# A minibinder for a cAMP-binding protein

The target is a Pseudomonadota cAMP-binding protein of the catabolite gene activator and cAMP-dependent protein kinase regulatory subunit family.

Target sequence: MLRQNHLLIALSEAAKKRLFGHMEWVALQQGEILYESTETISHIYFPVDSIISLHHVMGSGDSAEVSVVGNEGLADISLFLGVGSTFCRAVVQSAGRAYRIPRKLLQDEFNHHSELKILILRYIQALIIQMSQTSVCNRYHSILQQLCRCLLLSLDRLPGDQLTMTQKLISDMLGVRREGITEAAGILRRLGVIEYNRGHITVLDRNKLEHLSCECYAIFNQETERLRPR

Starting binder sequence: MEERLREAFRSREFDTLEELVHALARVIARFFAESIREAKERGEEFDKKEFYEALYSSRDVLLELLDEFWERQRRRR

Here is the predicted structure of the unmutated complex.
């Protein structure tokens, strides 16, 4: 029922009772726009087997910073600023299901019940650590290592071995030129680690992907595991 | 690392959570980069265990600063 989104699963039965009747179980379609960057956010999404990408336009205007939210979190954490709007456009990257709830109800729960507040703050804490590791990884590790980390993190959020990711999206997520991503992906394909299937990347050998990655994947994984409910 | 996080938080006012999150992430990234560089200057391998322990001990400070940011935003309406 709620067991596949990690934040929702971690809630006590009392908190679930307060929130469950207000949640909608929704199907999200690839490419569906959930928020525009200037809109007032009316609903908050908790992905289950879907991925939502958050596109933040960089100051240059020519590139976008992209981050993704899967079943480990919610879209969007900016709601906790009290203004109800976001600087990011939210787009469904991978079709699937999610729970959604009116923003005001979630904010009321956050403000009145320390349980939800603590869970959200711990999620934000993990995001800070992961962002710092991404920054270090970009400076000290090869594009191949960074690509492997990106694919592994995406696999961890989805069932199966197929990812809805273009080289442009990966380039935007990593902040690396497309040519570098194309070259690194070519290496992985030649090694039999991945293949392309009708607009998707299929991971053929996860063990090799892990071996080719850098230590930063392990740090990301450790932080994610610390947030999992028991 | 804890002192650096507190100093970064106190050094300016943040208008958005995203600004705070990025600032704190940069502090951690700099600490990591400095630790790698210092180990290299000493001719030693980077001590992952020591870094992870420092990162772990900073988790409570991160939560404290996030909570303080939220309380300030609530008061500002």
């Amino acid at each position: 029922m709620l067991r596949q989104n990690h934040l929702l699963i971690a809630l006590s039965e009392a908190a679930k009772k307060r929130l469950f009747g207000h949640m909608e179980w929704v199907a999200l379609q690839q490419g569906e726009i959930l928020y525009e960057s200037t809109e007032t956010i009316s609903h908050i999404y908790f992905p289950v087997d879907s991925i939502i990408s958050l596109h933040h336009v960089m100051g240059s205007g020519d590139s976008a910073e992209v981050s993704v939210v899967g079943n480990e979190g919610l879209a969007d954490i900016s709601l906790f600023l009290g203004v109800g709007s976001t600087f990011c456009r939210a787009v469904v990257q991978s079709a699937g299901r999610a729970y959604r709830i009116p923003r005001k109800l979630l904010q009321d729960e956050f403000n009145h019940h320390s349980e939800l507040k603590i869970l959200i703050l711990r999620y934000i804490q993990a995001l800070i650590i992961q962002m710092s590791q991404t920054s270090v990884c970009n400076r000290y590790h090869s594009i191949l290592q960074q690509l492997c980390r990106c694919l592994l993190l995406s696999l961890d959020r989805l069932p199966g071995d197929q990812l809805t990711m273009t080289q442009k999206l990966i380039s935007d997520m990593l902040g690396v030129r497309r040519e570098g991503i194309t070259e690194a992906a070519g290496i992985l394909r030649r090694l039999g680690v991945i293949e392309y299937n009708r607009g998707h990347i299929t991971v053929l050998d996860r063990n090799k992907l892990e071996h080719l990655s850098c230590e930063c994947y392990a740090i990301f994984n450790q932080e994610t595991e610390r947030l999992r409910p028991r | 690392m804890e002192e650096r996080l507190r100093e970064a938080f106190r050094s300016r006012e943040f208008d958005t959570l995203e600004e705070l999150v990025h600032a704190l992430a940069r502090v951690i990234a700099r600490f990591f980069a400095e630790s790698i560089r210092e180990a290299k200057e000493r001719g030693e391998e980077f001590d992952k265990k020591e870094f992870y322990e420092a990162l772990y001990s900073s988790r409570d400070v991160l939560l404290e600063l996030l909570d303080e940011f939220w309380e300030r935003q609530r008061r500002r309406r």

All structures and mutational effects described here are computed predictions, not measurements.

## 1. L55I

The L55I mutant, set against the starting sequence, is predicted to be a stronger binder. In the binder's third helix, isoleucine rests against target I129 just as leucine does, while binder Y56 gains a hydrogen bond to target Q222. Branching closer to the backbone may adjust the fit without sacrificing hydrophobicity. This mutant becomes the parent sequence.

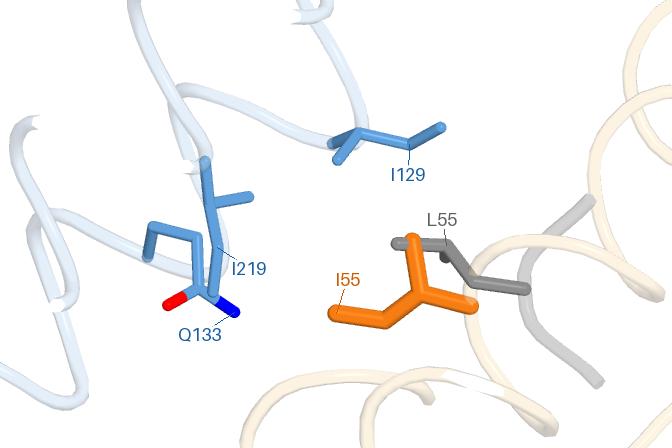
L55I beside target I129, Q133 and I219, with the old side chain gray, the new one orange and target residues blue. These views use one predicted model apiece and draw its polar contacts as dashes; the text goes by what most predictions agree on, which may be fewer bonds.

## 2. F32Y/Y52F/Y56W/D67Y

For F32Y/Y52F/Y56W/D67Y, predicted binding is sharply down. Binder Y32 and F52 add packing against target Y140 and Q133, respectively. However, binder W56 exchanges the hydrogen bond to target Q222 for packing on I129 and R226, and salt bridges to target K117 and E223 disappear. The added aromatic contact may not repay these polar losses. The parent sequence stays.

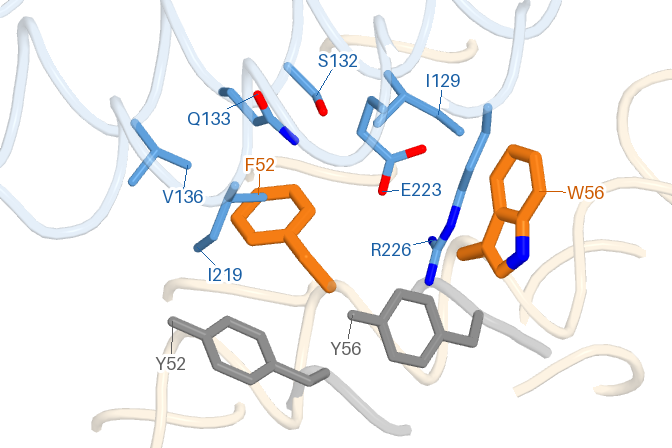
Y52F and Y56W with target I129, Q133, I219 and R226.

## 3. V21W/H22V/L24M/S58M

The V21W/H22V/L24M/S58M mutant is expected to bind far worse than the parent sequence and is discarded. No reliable bound arrangement emerges. In the parent, V21, H22 and L24 of the second helix together cover target I128 and M131, while binder S58 makes no lasting contact. Tryptophan may crowd this hydrophobic patch, although its effect is not isolated.

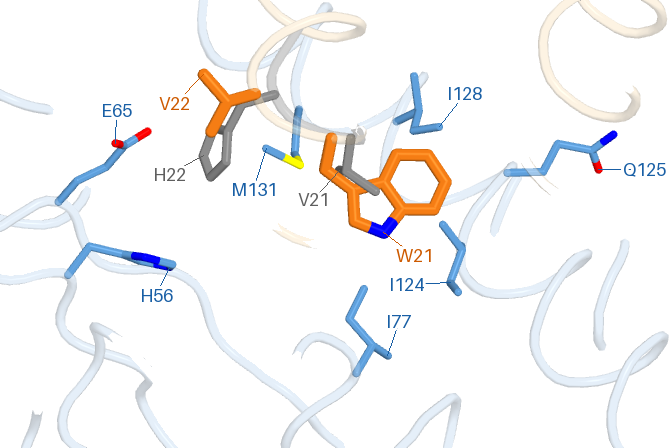
V21W and H22V, overlaid on the parent's pose, near target I124, I128 and M131.

## 4. F9Y/K48P/I55L/R59A

Upon F9Y/K48P/I55L/R59A, the complex is predicted to form much less readily, and its geometry is uncertain. Alanine cannot keep the salt bridge from binder R59 to target E223, and proline may distort the third helix where binder K48 meets target E215. I55L reverses the earlier gain, while F9Y alters a first-helix position without steady target contact. None is retained.

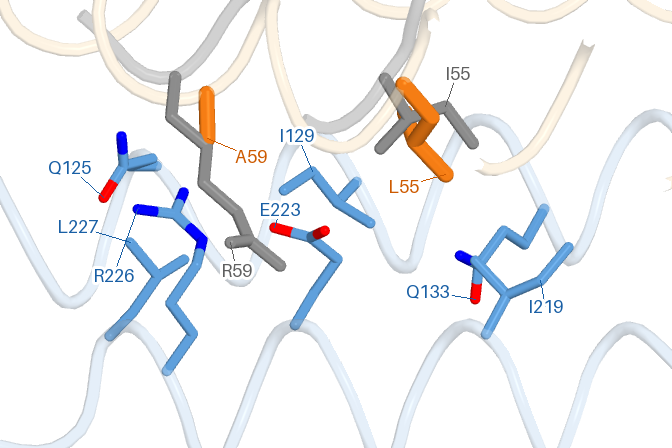
R59A and I55L with target Q125, I129, E223 and R226.

## 5. Y56R/W70Y

Compared with the parent sequence, Y56R/W70Y is a much weaker binder in prediction and is dropped. The mutant cannot be placed with confidence. The parent's Y56 hydrogen-bonds to target Q222, and its W70, late in the third helix, lies against target L81, F110, N111 and K117. A smaller ring may fill that site poorly, but either mutation could contribute.

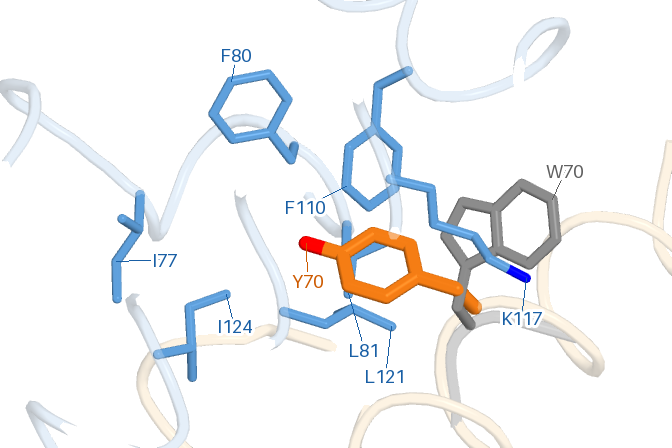
W70Y, superimposed on the parent's pose, among target L81, F110 and K117.

## 6. F32Q/L63Q

With F32Q/L63Q, computed binding is up. Binder Q32, in the second helix, keeps the contact with target V136 and adds hydrogen bonds to Q133 and E215. Binder Q63, in the third, trades packing on target L121 and R122 for a hydrogen bond to Q125. Amides plausibly suit these polar neighbors better than hydrocarbon does, even though binder D67 loses its salt bridge to target K117. Both mutations are carried forward.

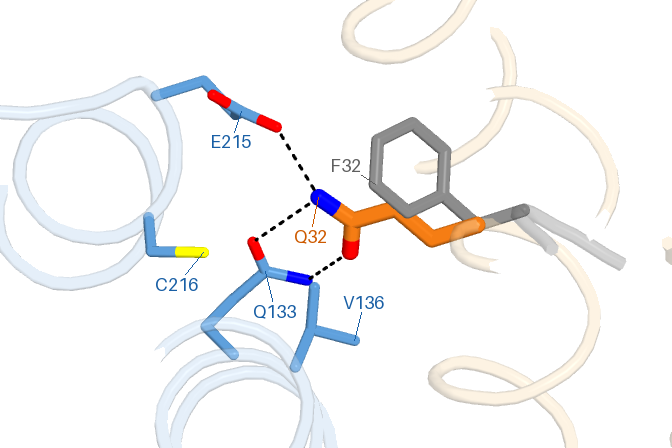
F32Q with target Q133, V136 and E215.

## 7. H22L/Q63H

The H22L/Q63H mutant is modelled as binding far worse, with no dependable placement on the target. In the parent sequence, which is kept, H22 touches target M131 and binder Q63 bonds to target Q125. A rigid imidazole may fail to reproduce glutamine's hydrogen-bond geometry, though the leucine could equally be responsible.

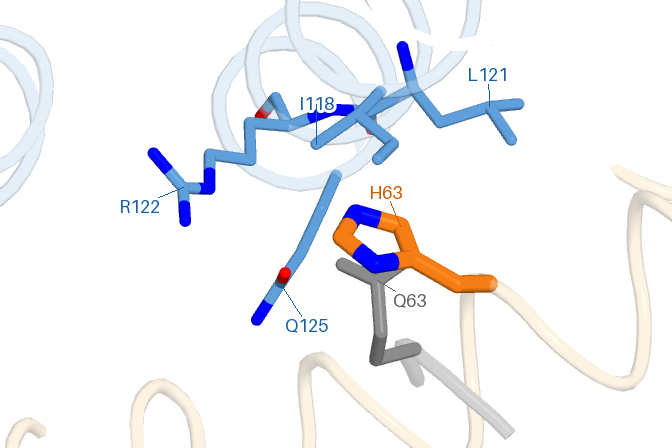
Q63H beside target L121, R122 and Q125.

## 8. D15E/K48R/L66V/R77E

After D15E/K48R/L66V/R77E, the complex is expected to form far less readily, so the parent sequence stands. Only the old contacts can be trusted. Binder L66 packs against target I124, Q125 and I128, which valine may be too short to reach, and the binder's terminal R77 hydrogen-bonds to target N111. The other two mutations preserve charge, at binder positions that graze target L81 and lean on E215.

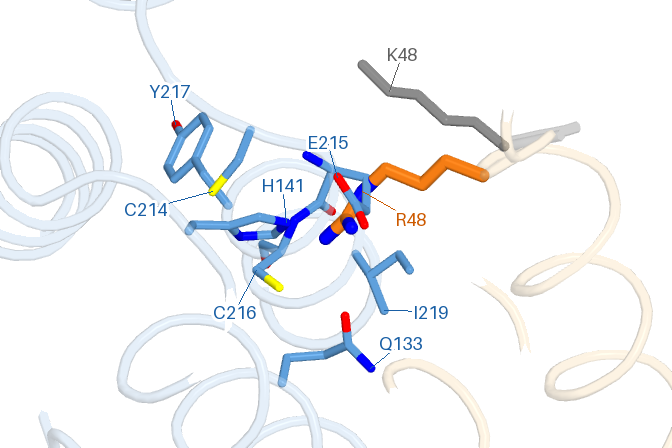
K48R, laid onto the parent's pose, near target H141, E215 and I219.

## 9. E18D/R37W/F46L/R77K

Relative to the parent sequence, E18D/R37W/F46L/R77K is a far weaker predicted binder and is set aside. Beforehand, binder E18 hydrogen-bonds to target T86 and the F87 backbone, while binder R37, F46 and R77 respectively brush target Y140, pack against E215 and bond to N111. With no credible structure for the mutant complex, the contacts do not identify the cause.

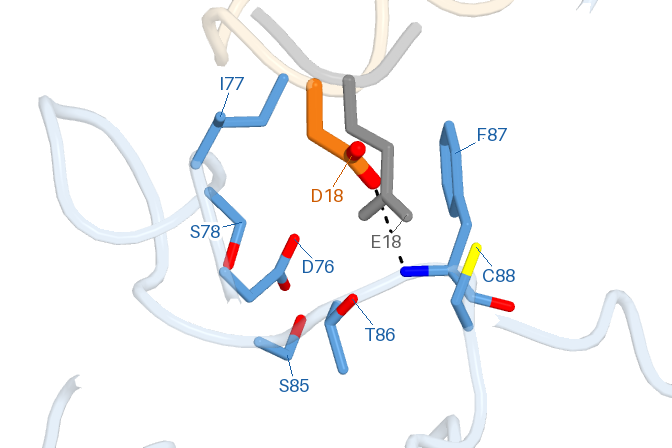
E18D with target D76, S78, T86 and F87.

## 10. E18K/R59L

The prediction for E18K/R59L is that binding falls steeply. No convincing pose is found. Lysine removes the like-charge pairing of binder E18 with target D76, but probably disrupts the hydrogen bonds to target T86 and F87. Leucine at binder position 59 cannot form the salt bridge to target E223. Neither mutation is kept.

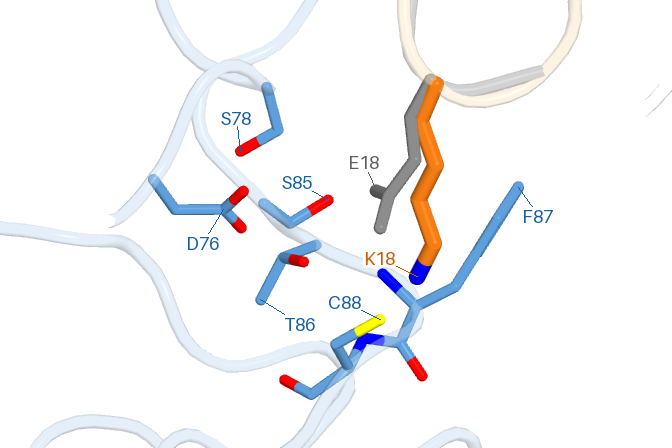
E18K, overlaid on the parent's pose, near target D76, T86 and F87.

## 11. Q32N/Y52L

The Q32N/Y52L mutant is predicted to bind much worse, and its position on the target is unresolved. Asparagine keeps the amide of binder Q32 but is a methylene shorter, perhaps too short to link target Q133 and E215. Leucine also replaces the binder ring that rests on target I219. The parent sequence is unchanged.

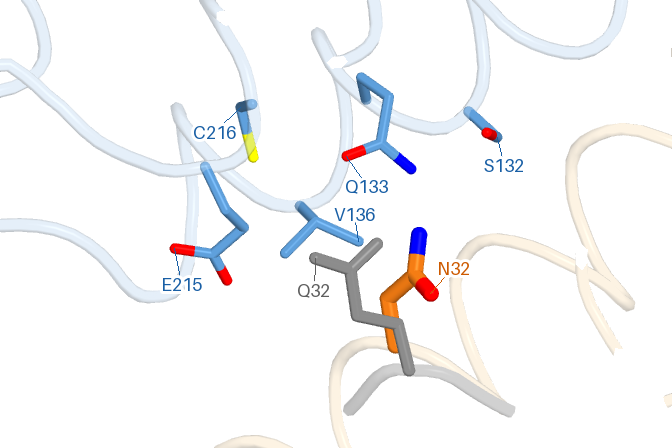
Q32N, superimposed on the parent's pose, beside target Q133, V136 and E215.

## 12. K48F/Y52R

Upon K48F/Y52R, the modelled complex forms much less readily, and the pair is dropped. Locally, contacts grow: binder F48 adds target I219 to its packing on E215, and binder R52 keeps target I219 while bonding to Q222. Yet binder V21, A25 and I28 lose contact with target M131, I128 and I129, respectively. Gains along the third helix may come at the cost of the second helix's hydrophobic seating.

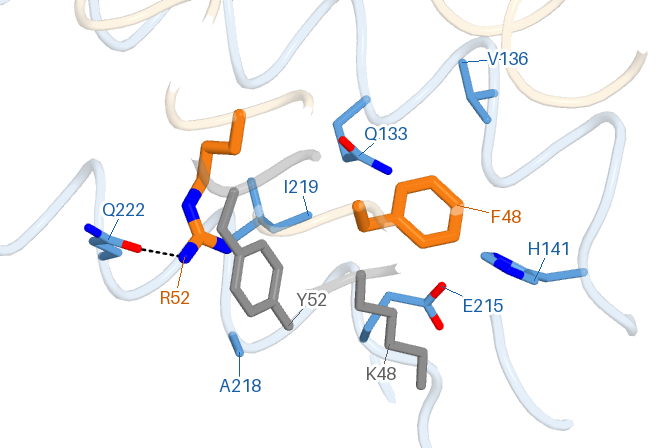
Y52R and K48F with target E215, I219 and Q222.

## 13. E18D/R30D/Y56R/R77Q

Set against the parent sequence, E18D/R30D/Y56R/R77Q is a stronger predicted binder and replaces it. Binder D30, in the second helix, forms a salt bridge with target R139, where arginine had no stable contact. Binder D18 keeps the bond to the target F87 backbone and exchanges T86 for packing on S78, still near D76. Binder R56 only grazes target Q222, and binder Q77 gives up the bond to target N111.

The new charge pair is a plausible but unisolated cause. E18D and Y56R also occur in earlier, weaker mutants, so those losses probably depend on the accompanying sequence.

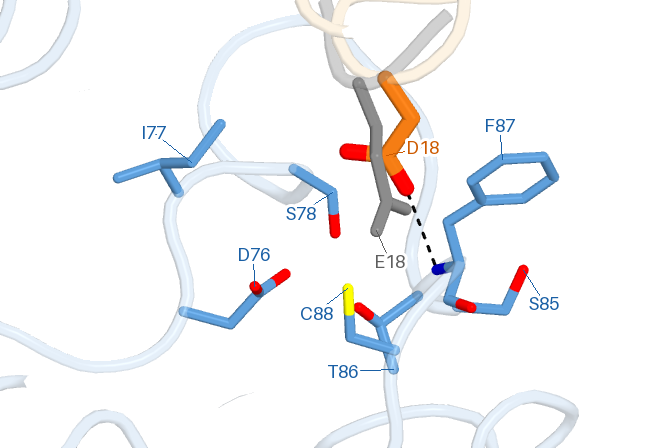
E18D among target D76, S78, T86 and F87.

## 14. A33L/R59L

For A33L/R59L, expected binding is far down, and no well-defined complex results. Leucine may be too bulky where binder A33 meets target Y140. R59L again removes the arginine that pairs with target E223 and lies along Q125 and R226. Every mutant replacing this arginine fares badly, although none replaces it alone. The parent sequence remains.

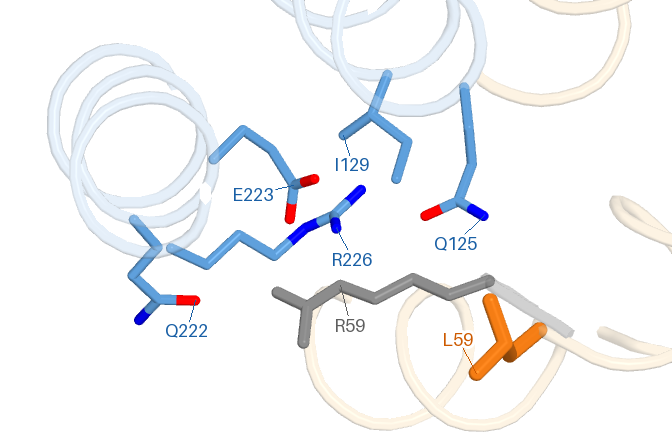
R59L, laid onto the parent's pose, with target Q125, E223 and R226.

## 15. H22F/A25S/I55V/L62F

The H22F/A25S/I55V/L62F mutant is computed to bind worse and is not adopted. Binder F22 extends from target F87 to C88 and M131, while binder S25 and F62 keep their predecessors' partners. However, binder V55 no longer reaches target I219, and target Q125 loses a hydrogen bond to binder Q63 while gaining one from binder R59. Reduced packing at position 55, or a hydroxyl amid hydrophobic neighbors, may explain the decline.

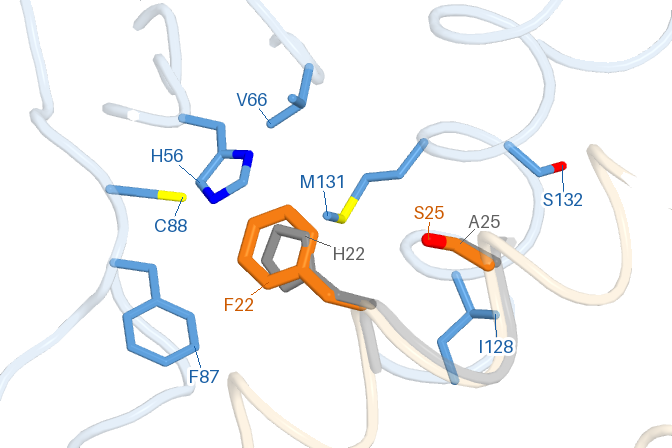
H22F and A25S with target F87, C88, I128, M131 and S132.

## What the target favors

The best design is mutant 13, which carries E18D/R30D/F32Q/L55I/Y56R/L63Q/R77Q overall. It has a confidently modelled interface and is predicted to bind far better than the starting sequence.

Final binder sequence: MEERLREAFRSREFDTLDELVHALARVIADFQAESIREAKERGEEFDKKEFYEAIRSSRDVLQELLDEFWERQRRRQ

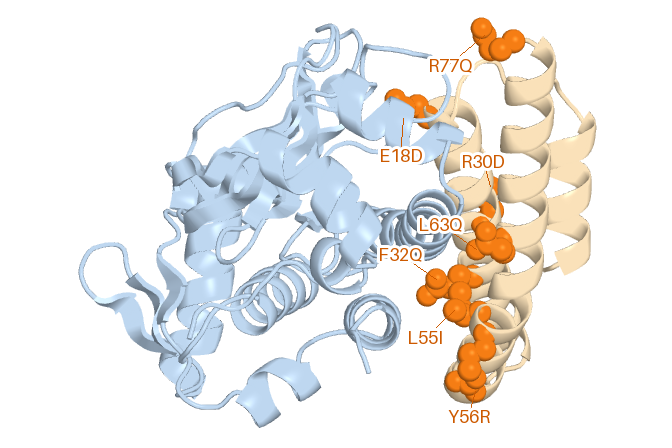
The final complex, with the target pale blue, the binder pale orange and side chains that differ from the start as orange spheres.

The predictions favor a closely fitted aliphatic center, with binder V21, L24, A25, I28, L62 and L66 covering the target helix around I124, I128, I129 and M131. Isoleucine is preferred to leucine at binder position 55, the only preference tested alone. The best design also retains a large aromatic, W70, against target L81 and F110.

Around this center, they favor matched polar groups: glutamine at binder position 32 for target Q133 and E215, glutamine at 63 for target Q125, arginine at 59 for target E223, aspartate at 30 for target R139, and a carboxylate at 18 for the target F87 backbone.

Judging from combined mutations, the predictions disfavor replacing binder R59, shortening the side chains at 32, 55, 66 or 70 below their final size, crowding the second helix with bulky residues, and gaining peripheral contacts at the expense of central packing.